Tuning a nanobody against a Eubacteriales methyltransferase

The surface this nanobody covers on its target, a methyltransferase from Eubacteriales (possibly a single domain of it), is made of exposed beta strands, a neighbouring helix and a short loop. Nothing here is measured: both the structures and the outcomes are computed predictions.

The target sequence is: MDKVLVEIQVPAINEVYDAFIPVDVQLGQVTELVGRLVEKLSDGNFRFSNTTVLCNAETGNIYDINIVVEELKIKNGSRFILI

The starting nanobody is: QVQLVESGGGLVQAGGSLRLSCAVSGRTFSIIAVGWFRQAPGKEREFVAGIIFLLSKTYVADSAKGRFTISRDNAKNSVYLQMDSLKPEDTALYYCAAIENALIFKVRDEKNYDYWGQGTQVTVSS

Residues are numbered sequentially along each chain, with no antibody numbering scheme. At the start, the binder's CDR3 loop lies along the target strand carrying D18 and F20, CDR2 reaches the target's L5, E7, D18, F20 and N76, and CDR1 touches F20. Each mutant is made from the best design so far, called the template, and compared with it.

Could L to W at position 55, together with L to E at position 103, cost the binder some of its grip on the target? Yes, the predicted grip loosens greatly. The binder's W55 keeps the contact with target N76 and adds G77. Its E103 keeps a backbone hydrogen bond to target F20 and gains a salt bridge with K3, but gives up the leucine's packing against F20, L33 and L37. Losing that nonpolar contact may outweigh the new charge pair, though either mutation could be responsible.

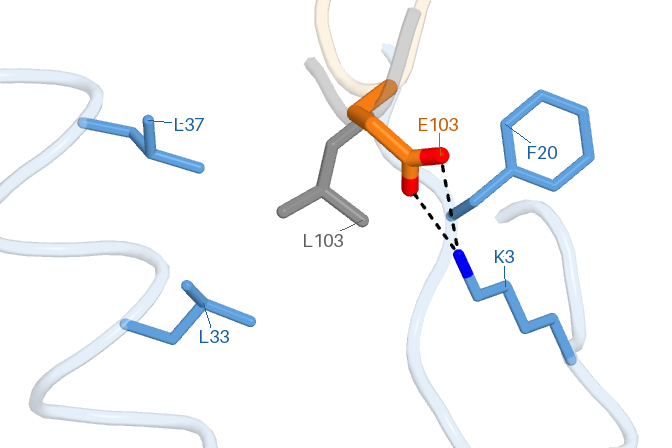
L to E at position 103 is shown near target K3, F20, L33 and L37, with the old side chain gray, the new one orange and target residues blue. Here and below, any dashes link polar atoms that lie close in one sampled model; the text follows the consensus of the predictions, so the two can differ.

Would a mutant with I to R at position 32 and N to H at position 112 outcompete the template for the target? Yes, the prediction is that it would, and it becomes the template. The binder's R32 rests on target F20 as the isoleucine does. Its H112 reaches L41 on the target helix, where the asparagine has no lasting contact, and its L103 now touches target K3. The added helix contact is a plausible reason, but the two mutations are not tested apart.

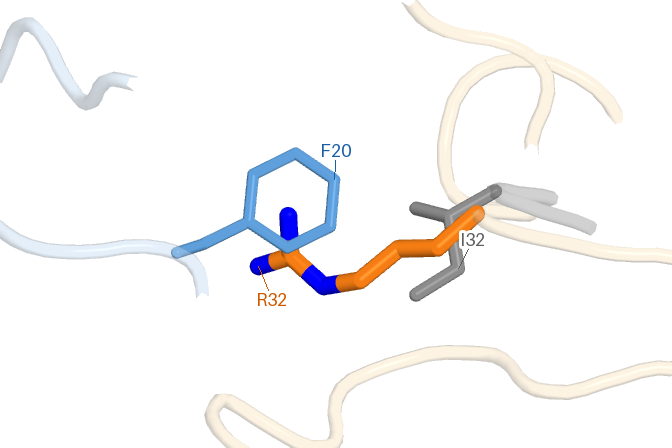
I to R at position 32 is shown beside target F20.

Would L to F at position 54 and Y to F at position 59 likely compromise the binder's hold? Yes, the modelled hold weakens. The binder's F54 keeps target L5 and F20 and adds N76. Its F59, however, lacks the hydroxyl that hydrogen bonds to target D18, and only grazes that residue. Target K3 also loses its contact with binder L103 and ends up near the like charge of binder R32. The lost hydrogen bond and this repulsion may both contribute.

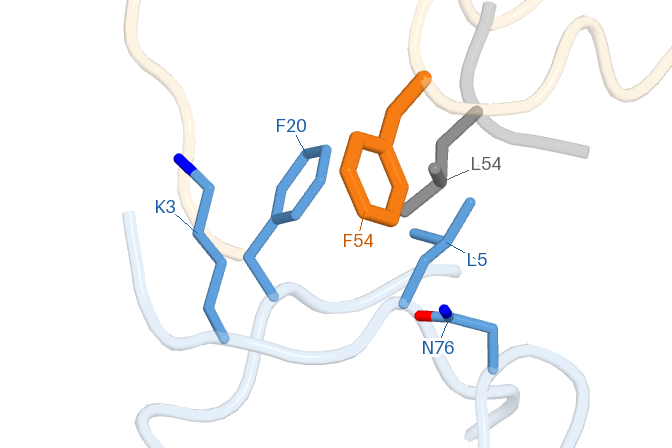
L to F at position 54 is shown with target K3, L5, F20 and N76.

Could L to E at position 103, on its own, cost the binder some grip? Yes, the grip is predicted to loosen. The backbone hydrogen bond to target F20 survives, and packing on target K3 gives way to a salt bridge, with binder R32 again close to that lysine. An exposed salt bridge competes with water, so it may repay too little for the loss of leucine in this template.

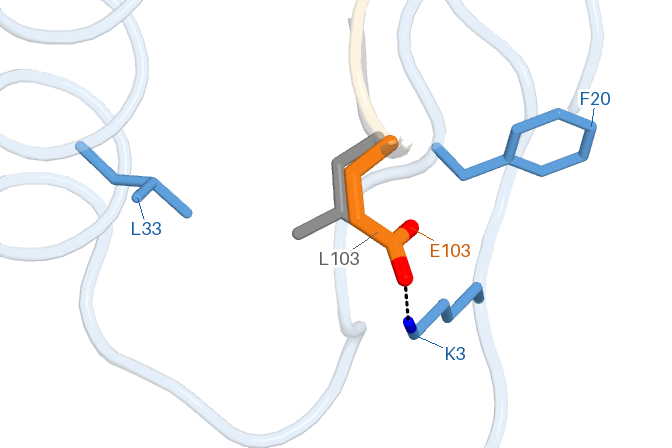
L to E at position 103 is shown with target K3, F20 and L33.

Would a mutant with L to F at position 55 and Y to W at position 59 outcompete the template? No, it is expected to lose by a wide margin. In the template, the binder's L55 lies against target N76 and its Y59 hydrogen bonds to target D18. The mutant cannot be placed reliably on the target, so there are no new contacts to explain the result. Tryptophan has no hydroxyl, and either larger side chain might fit poorly.

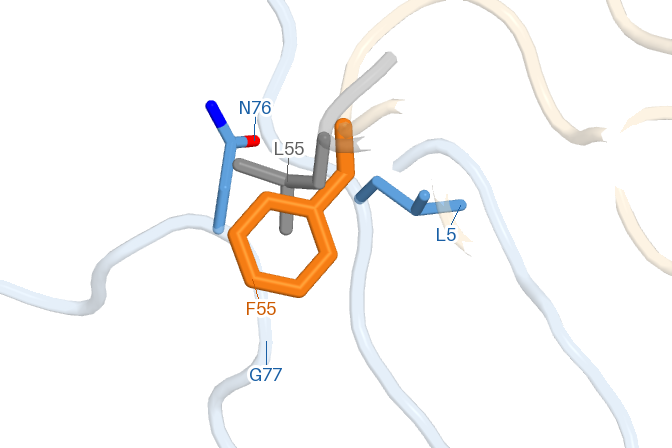
L to F at position 55 is shown with target L5, N76 and G77.

Would K to P at position 57, I to L at position 104 and K to P at position 106 likely compromise the hold? Yes, severely so in the prediction, which leaves the binding arrangement uncertain. The template's K57 forms salt bridges with target E7 and D18, its K106 pairs with target E15, and its I104 sits among target Y17, A19, L37 and L41. Proline removes those charges and restricts the backbone, which could distort both loops, although the leucine may also play a part.

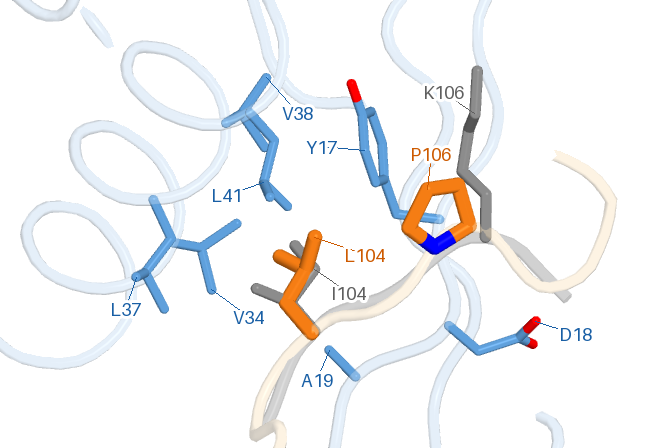
I to L at position 104 and K to P at position 106 are shown with target Y17, A19, L37 and L41.

Could R to D at position 32 cost the binder some of its grip? No, the computed grip stays about as before, and the template keeps R32. The aspartate still touches target F20 and forms a salt bridge with K3. The binder gains some packing on target F20 and L37, but its losses include the salt bridge from its K57 to target E7. These changes may roughly cancel.

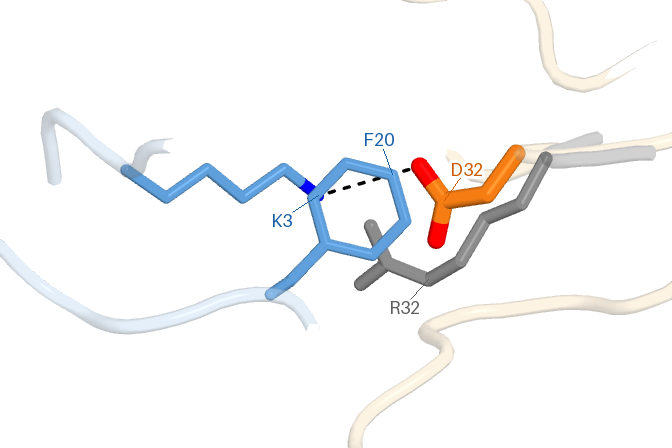
R to D at position 32 is shown with target K3 and F20.

Would a mutant with K to S at position 57 and I to V at position 104 outcompete the template? No, it is predicted to fall far behind, with no dependable position on the target. Serine cannot replace the lysine's salt bridges to target E7 and D18, and valine offers less bulk to the patch around target A19 and L37. Both mutants that alter these two positions together fare badly, suggesting that at least one position matters.

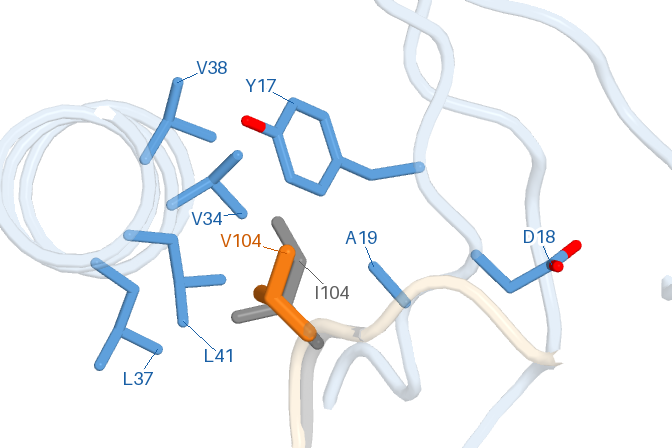
I to V at position 104 is shown with target Y17, A19, L37 and L41.

Would L to T at position 55, K to R at position 57 and H to I at position 112 likely compromise the hold? Yes, a weaker hold is expected. The binder's T55 touches target L5 and G77 as well as N76. Its R57 keeps the salt bridge to target E7 and hydrogen bonds to the G77 backbone, but leaves D18 and approaches the positive R79. Its I112 loses target L41. The new contacts apparently fail to cover the losses and the likely repulsion.

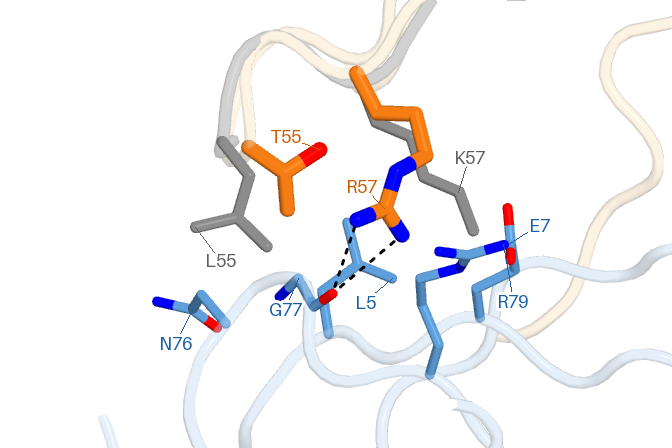
K to R at position 57 and L to T at position 55 are shown near target L5, E7, N76, G77 and R79, with the old binder laid onto the new pose.

Could K to N at position 106 cost the binder some grip? No, the predicted grip tightens, and this mutant becomes the template. The asparagine replaces a salt bridge to target E15 with a hydrogen bond and stays against Y17. Meanwhile, binder Y59 gains packing on target V16 and D18, and binder L103 on target F20. A shorter polar side chain may let the binder settle more closely along the strand.

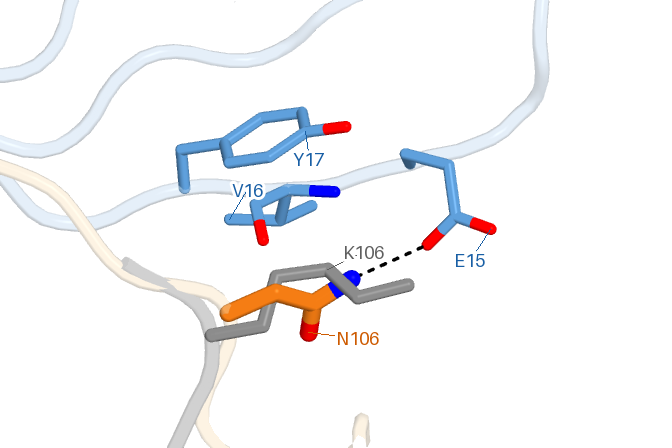
K to N at position 106 is shown with target E15, V16 and Y17.

Would the mutant with R to Y at position 32 outcompete the template? No, it is predicted to lose. Either side chain lies against target F20, but in the mutant the binder's F105 no longer does, and its Y59 loses packing on target D18. The new ring may disturb how its neighbours sit on the strand.

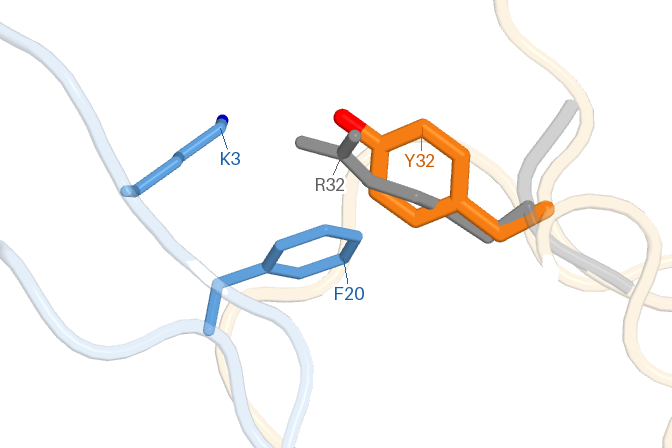
R to Y at position 32 is shown with target K3 and F20.

Would I to V at position 52, L to E at position 103 and I to M at position 104 likely compromise the hold? Unlikely; the modelled hold is about the same, and the template stays. The binder's V52 only brushes target D18, against which the isoleucine rests, and its E103 trades packing on target F20 for a salt bridge with K3. Its M104 keeps target Y17, A19, L37 and L41 while also reaching V34 and V38. Since E103 alone is unfavorable in an earlier template, the methionine may be offsetting a cost.

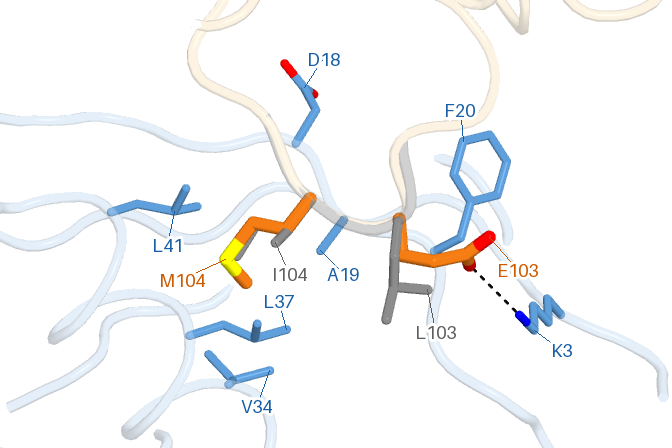
I to M at position 104 and L to E at position 103 are shown with target K3, A19, F20, V34, L37 and L41.

Could L to V at position 54, K to Q at position 111 and H to Y at position 112 cost the binder some grip? Yes, the computed grip loosens. The binder's V54 keeps target L5 and F20 and adds N76, its Q111 loses a marginal contact with target D43, and its Y112 keeps target L41 but loses Y17, which the histidine touches in this template. Binder Y59 and L103 also lose packing along the target strand. That may explain the decline, but no single mutation can be blamed.

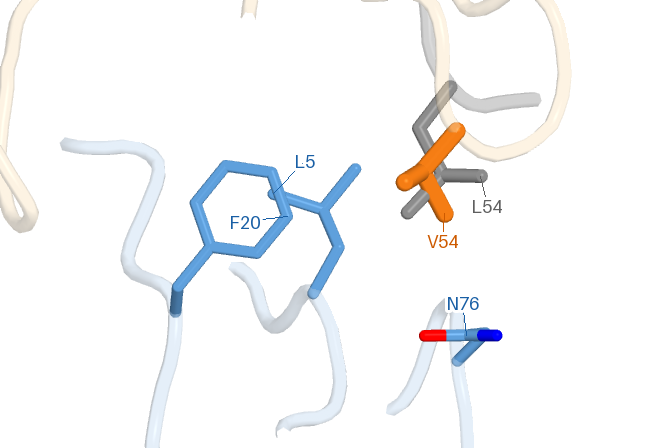
L to V at position 54 is shown with target L5, F20 and N76.

Would a mutant with Y to F at position 59 and I to A at position 104 outcompete the template? No, it is expected to lose. The binder's F59 gives up the hydrogen bond to target D18 and the packing on V16 and D18. Its A104 still touches target A19 and L37 but falls short of Y17 and L41. Each mutation removes atoms that meet the target, so both may contribute.

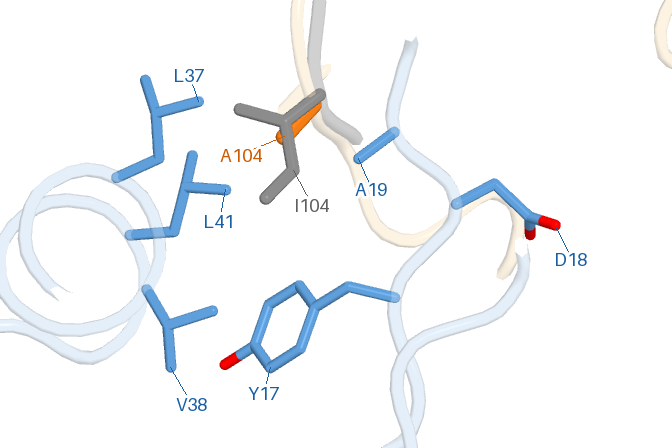
I to A at position 104 is shown with target Y17, A19, L37 and L41.

Would L to F at position 103 and F to R at position 105 likely compromise the hold? Yes, the predicted hold is far weaker. Both backbone hydrogen bonds persist, and the binder's F103 extends beyond target F20 to I21, L33, V34 and L37. Its R105, however, loses the ring's packing on target D18 and F20, and its I104 loses target L41. Backbone pairing alone seems insufficient, and a charge may suit position 105 poorly.

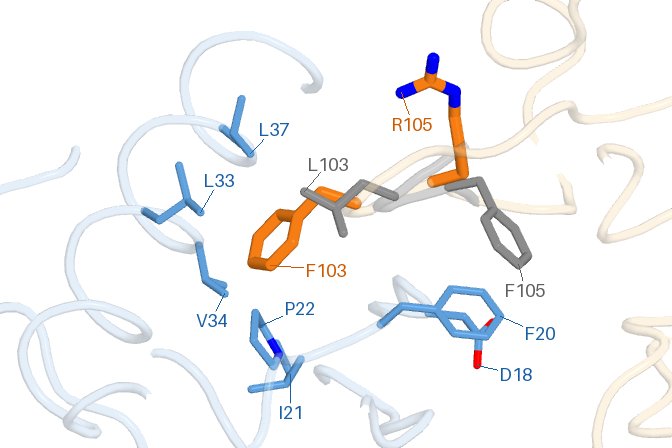
L to F at position 103 and F to R at position 105 are shown with target D18, F20, I21, L33, V34 and L37.

Could E to V at position 100, I to M at position 104 and F to W at position 105 cost the binder some grip? No, the modelled grip tightens, and all three mutations enter the template. The binder's M104 again adds V34 and V38 on the target helix. Its W105 retains the backbone bond to target D18 and the packing on D18 and F20, and now reaches L5, as does binder L55. This broader nonpolar contact plausibly outweighs some packing lost by binder Y59. Position 100 has no stable contact before or after, so its contribution is unclear.

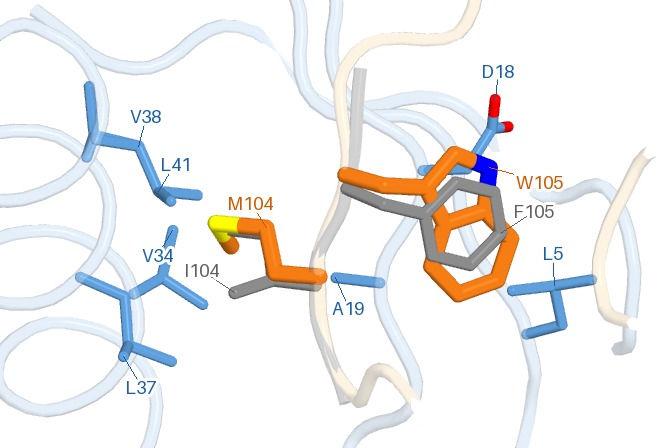
I to M at position 104 and F to W at position 105 are shown with target L5, D18, A19, V34, L37, V38 and L41.

Would the mutant with M to E at position 104 outcompete the template? No, it is predicted to lose heavily. The glutamate keeps target A19, L37 and L41 but loses Y17, V34 and V38. Placing a charge among these nonpolar side chains probably costs much more than a new salt bridge between binder R108 and target E15 returns.

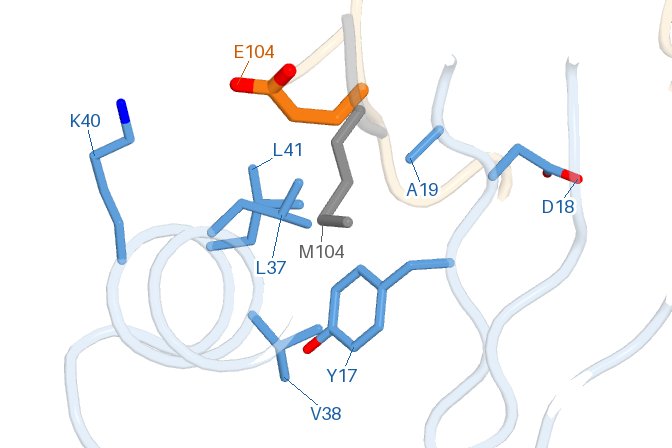
M to E at position 104 is shown with target Y17, A19, L37, V38 and L41.

Would R to K at position 32 and L to Y at position 55 likely compromise the hold? Unlikely; the expected hold stays much the same, and the template is unchanged. The binder's K32 remains on target F20, its Y55 adds target G77 to L5 and N76, and its L54 gains target N76. In exchange, binder K57 loses its salt bridge to target D18 and binder M104 loses target V34, which may even the balance.

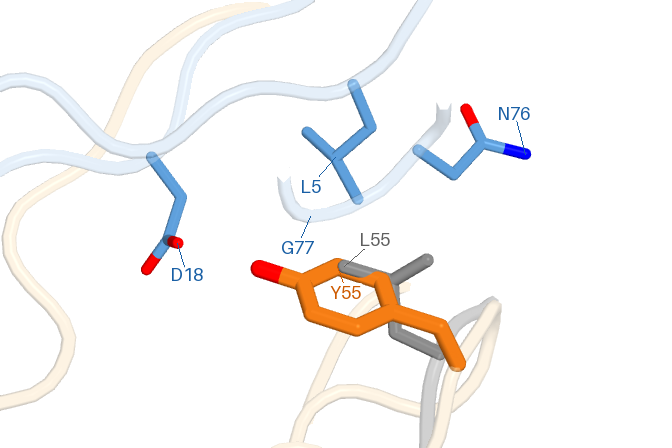
L to Y at position 55 is shown with target L5, D18, N76 and G77.

The best design overall carries I to R at position 32, E to V at position 100, I to M at position 104, F to W at position 105, K to N at position 106 and N to H at position 112. It is predicted to bind far better than the starting nanobody, and its interface is modelled with confidence.

Its sequence is: QVQLVESGGGLVQAGGSLRLSCAVSGRTFSIRAVGWFRQAPGKEREFVAGIIFLLSKTYVADSAKGRFTISRDNAKNSVYLQMDSLKPEDTALYYCAAIVNALMWNVRDEKHYDYWGQGTQVTVSS

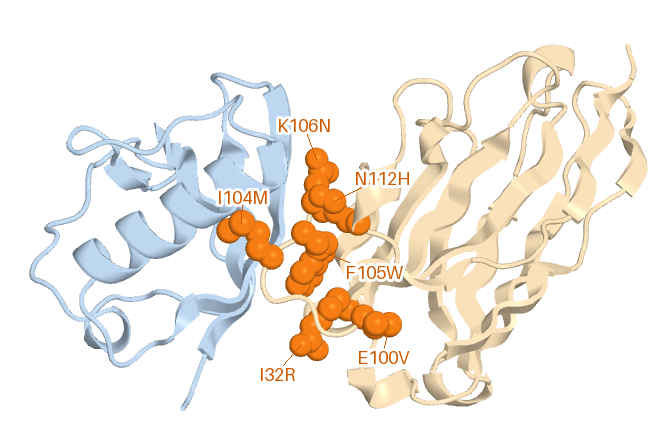
The whole final complex is shown with the target pale blue, the binder pale orange and the side chains that differ from the start as orange spheres.

The predictions favor a binder whose CDR3 pairs with the target strand, through backbone hydrogen bonds from positions 103 and 105 to target F20 and D18. Between them, they favor a long nonpolar side chain such as methionine at 104, spanning target Y17 and A19 and the helix from V34 to L41. They also favor leucine at 103, a large aromatic ring at 105 over target L5 and F20, and asparagine at 106 facing target E15. Histidine at 112 adds contact with target L41, although its benefit, like that of binder M104 and W105, is seen only alongside other mutations.

Outside CDR3, the favored design keeps lysine at 57 and tyrosine at 59 for the target's acidic E7 and D18, with leucines at 54 and 55 around target L5. Position 32 accepts arginine, lysine or aspartate, but does less well with tyrosine. The clearest thing to avoid is glutamate at 104. Glutamate at 103 is disfavored on its own, and the combined mutants caution against arginine at 105, prolines at 57 and 106, a smaller side chain at 104 and removing the hydroxyl at 59.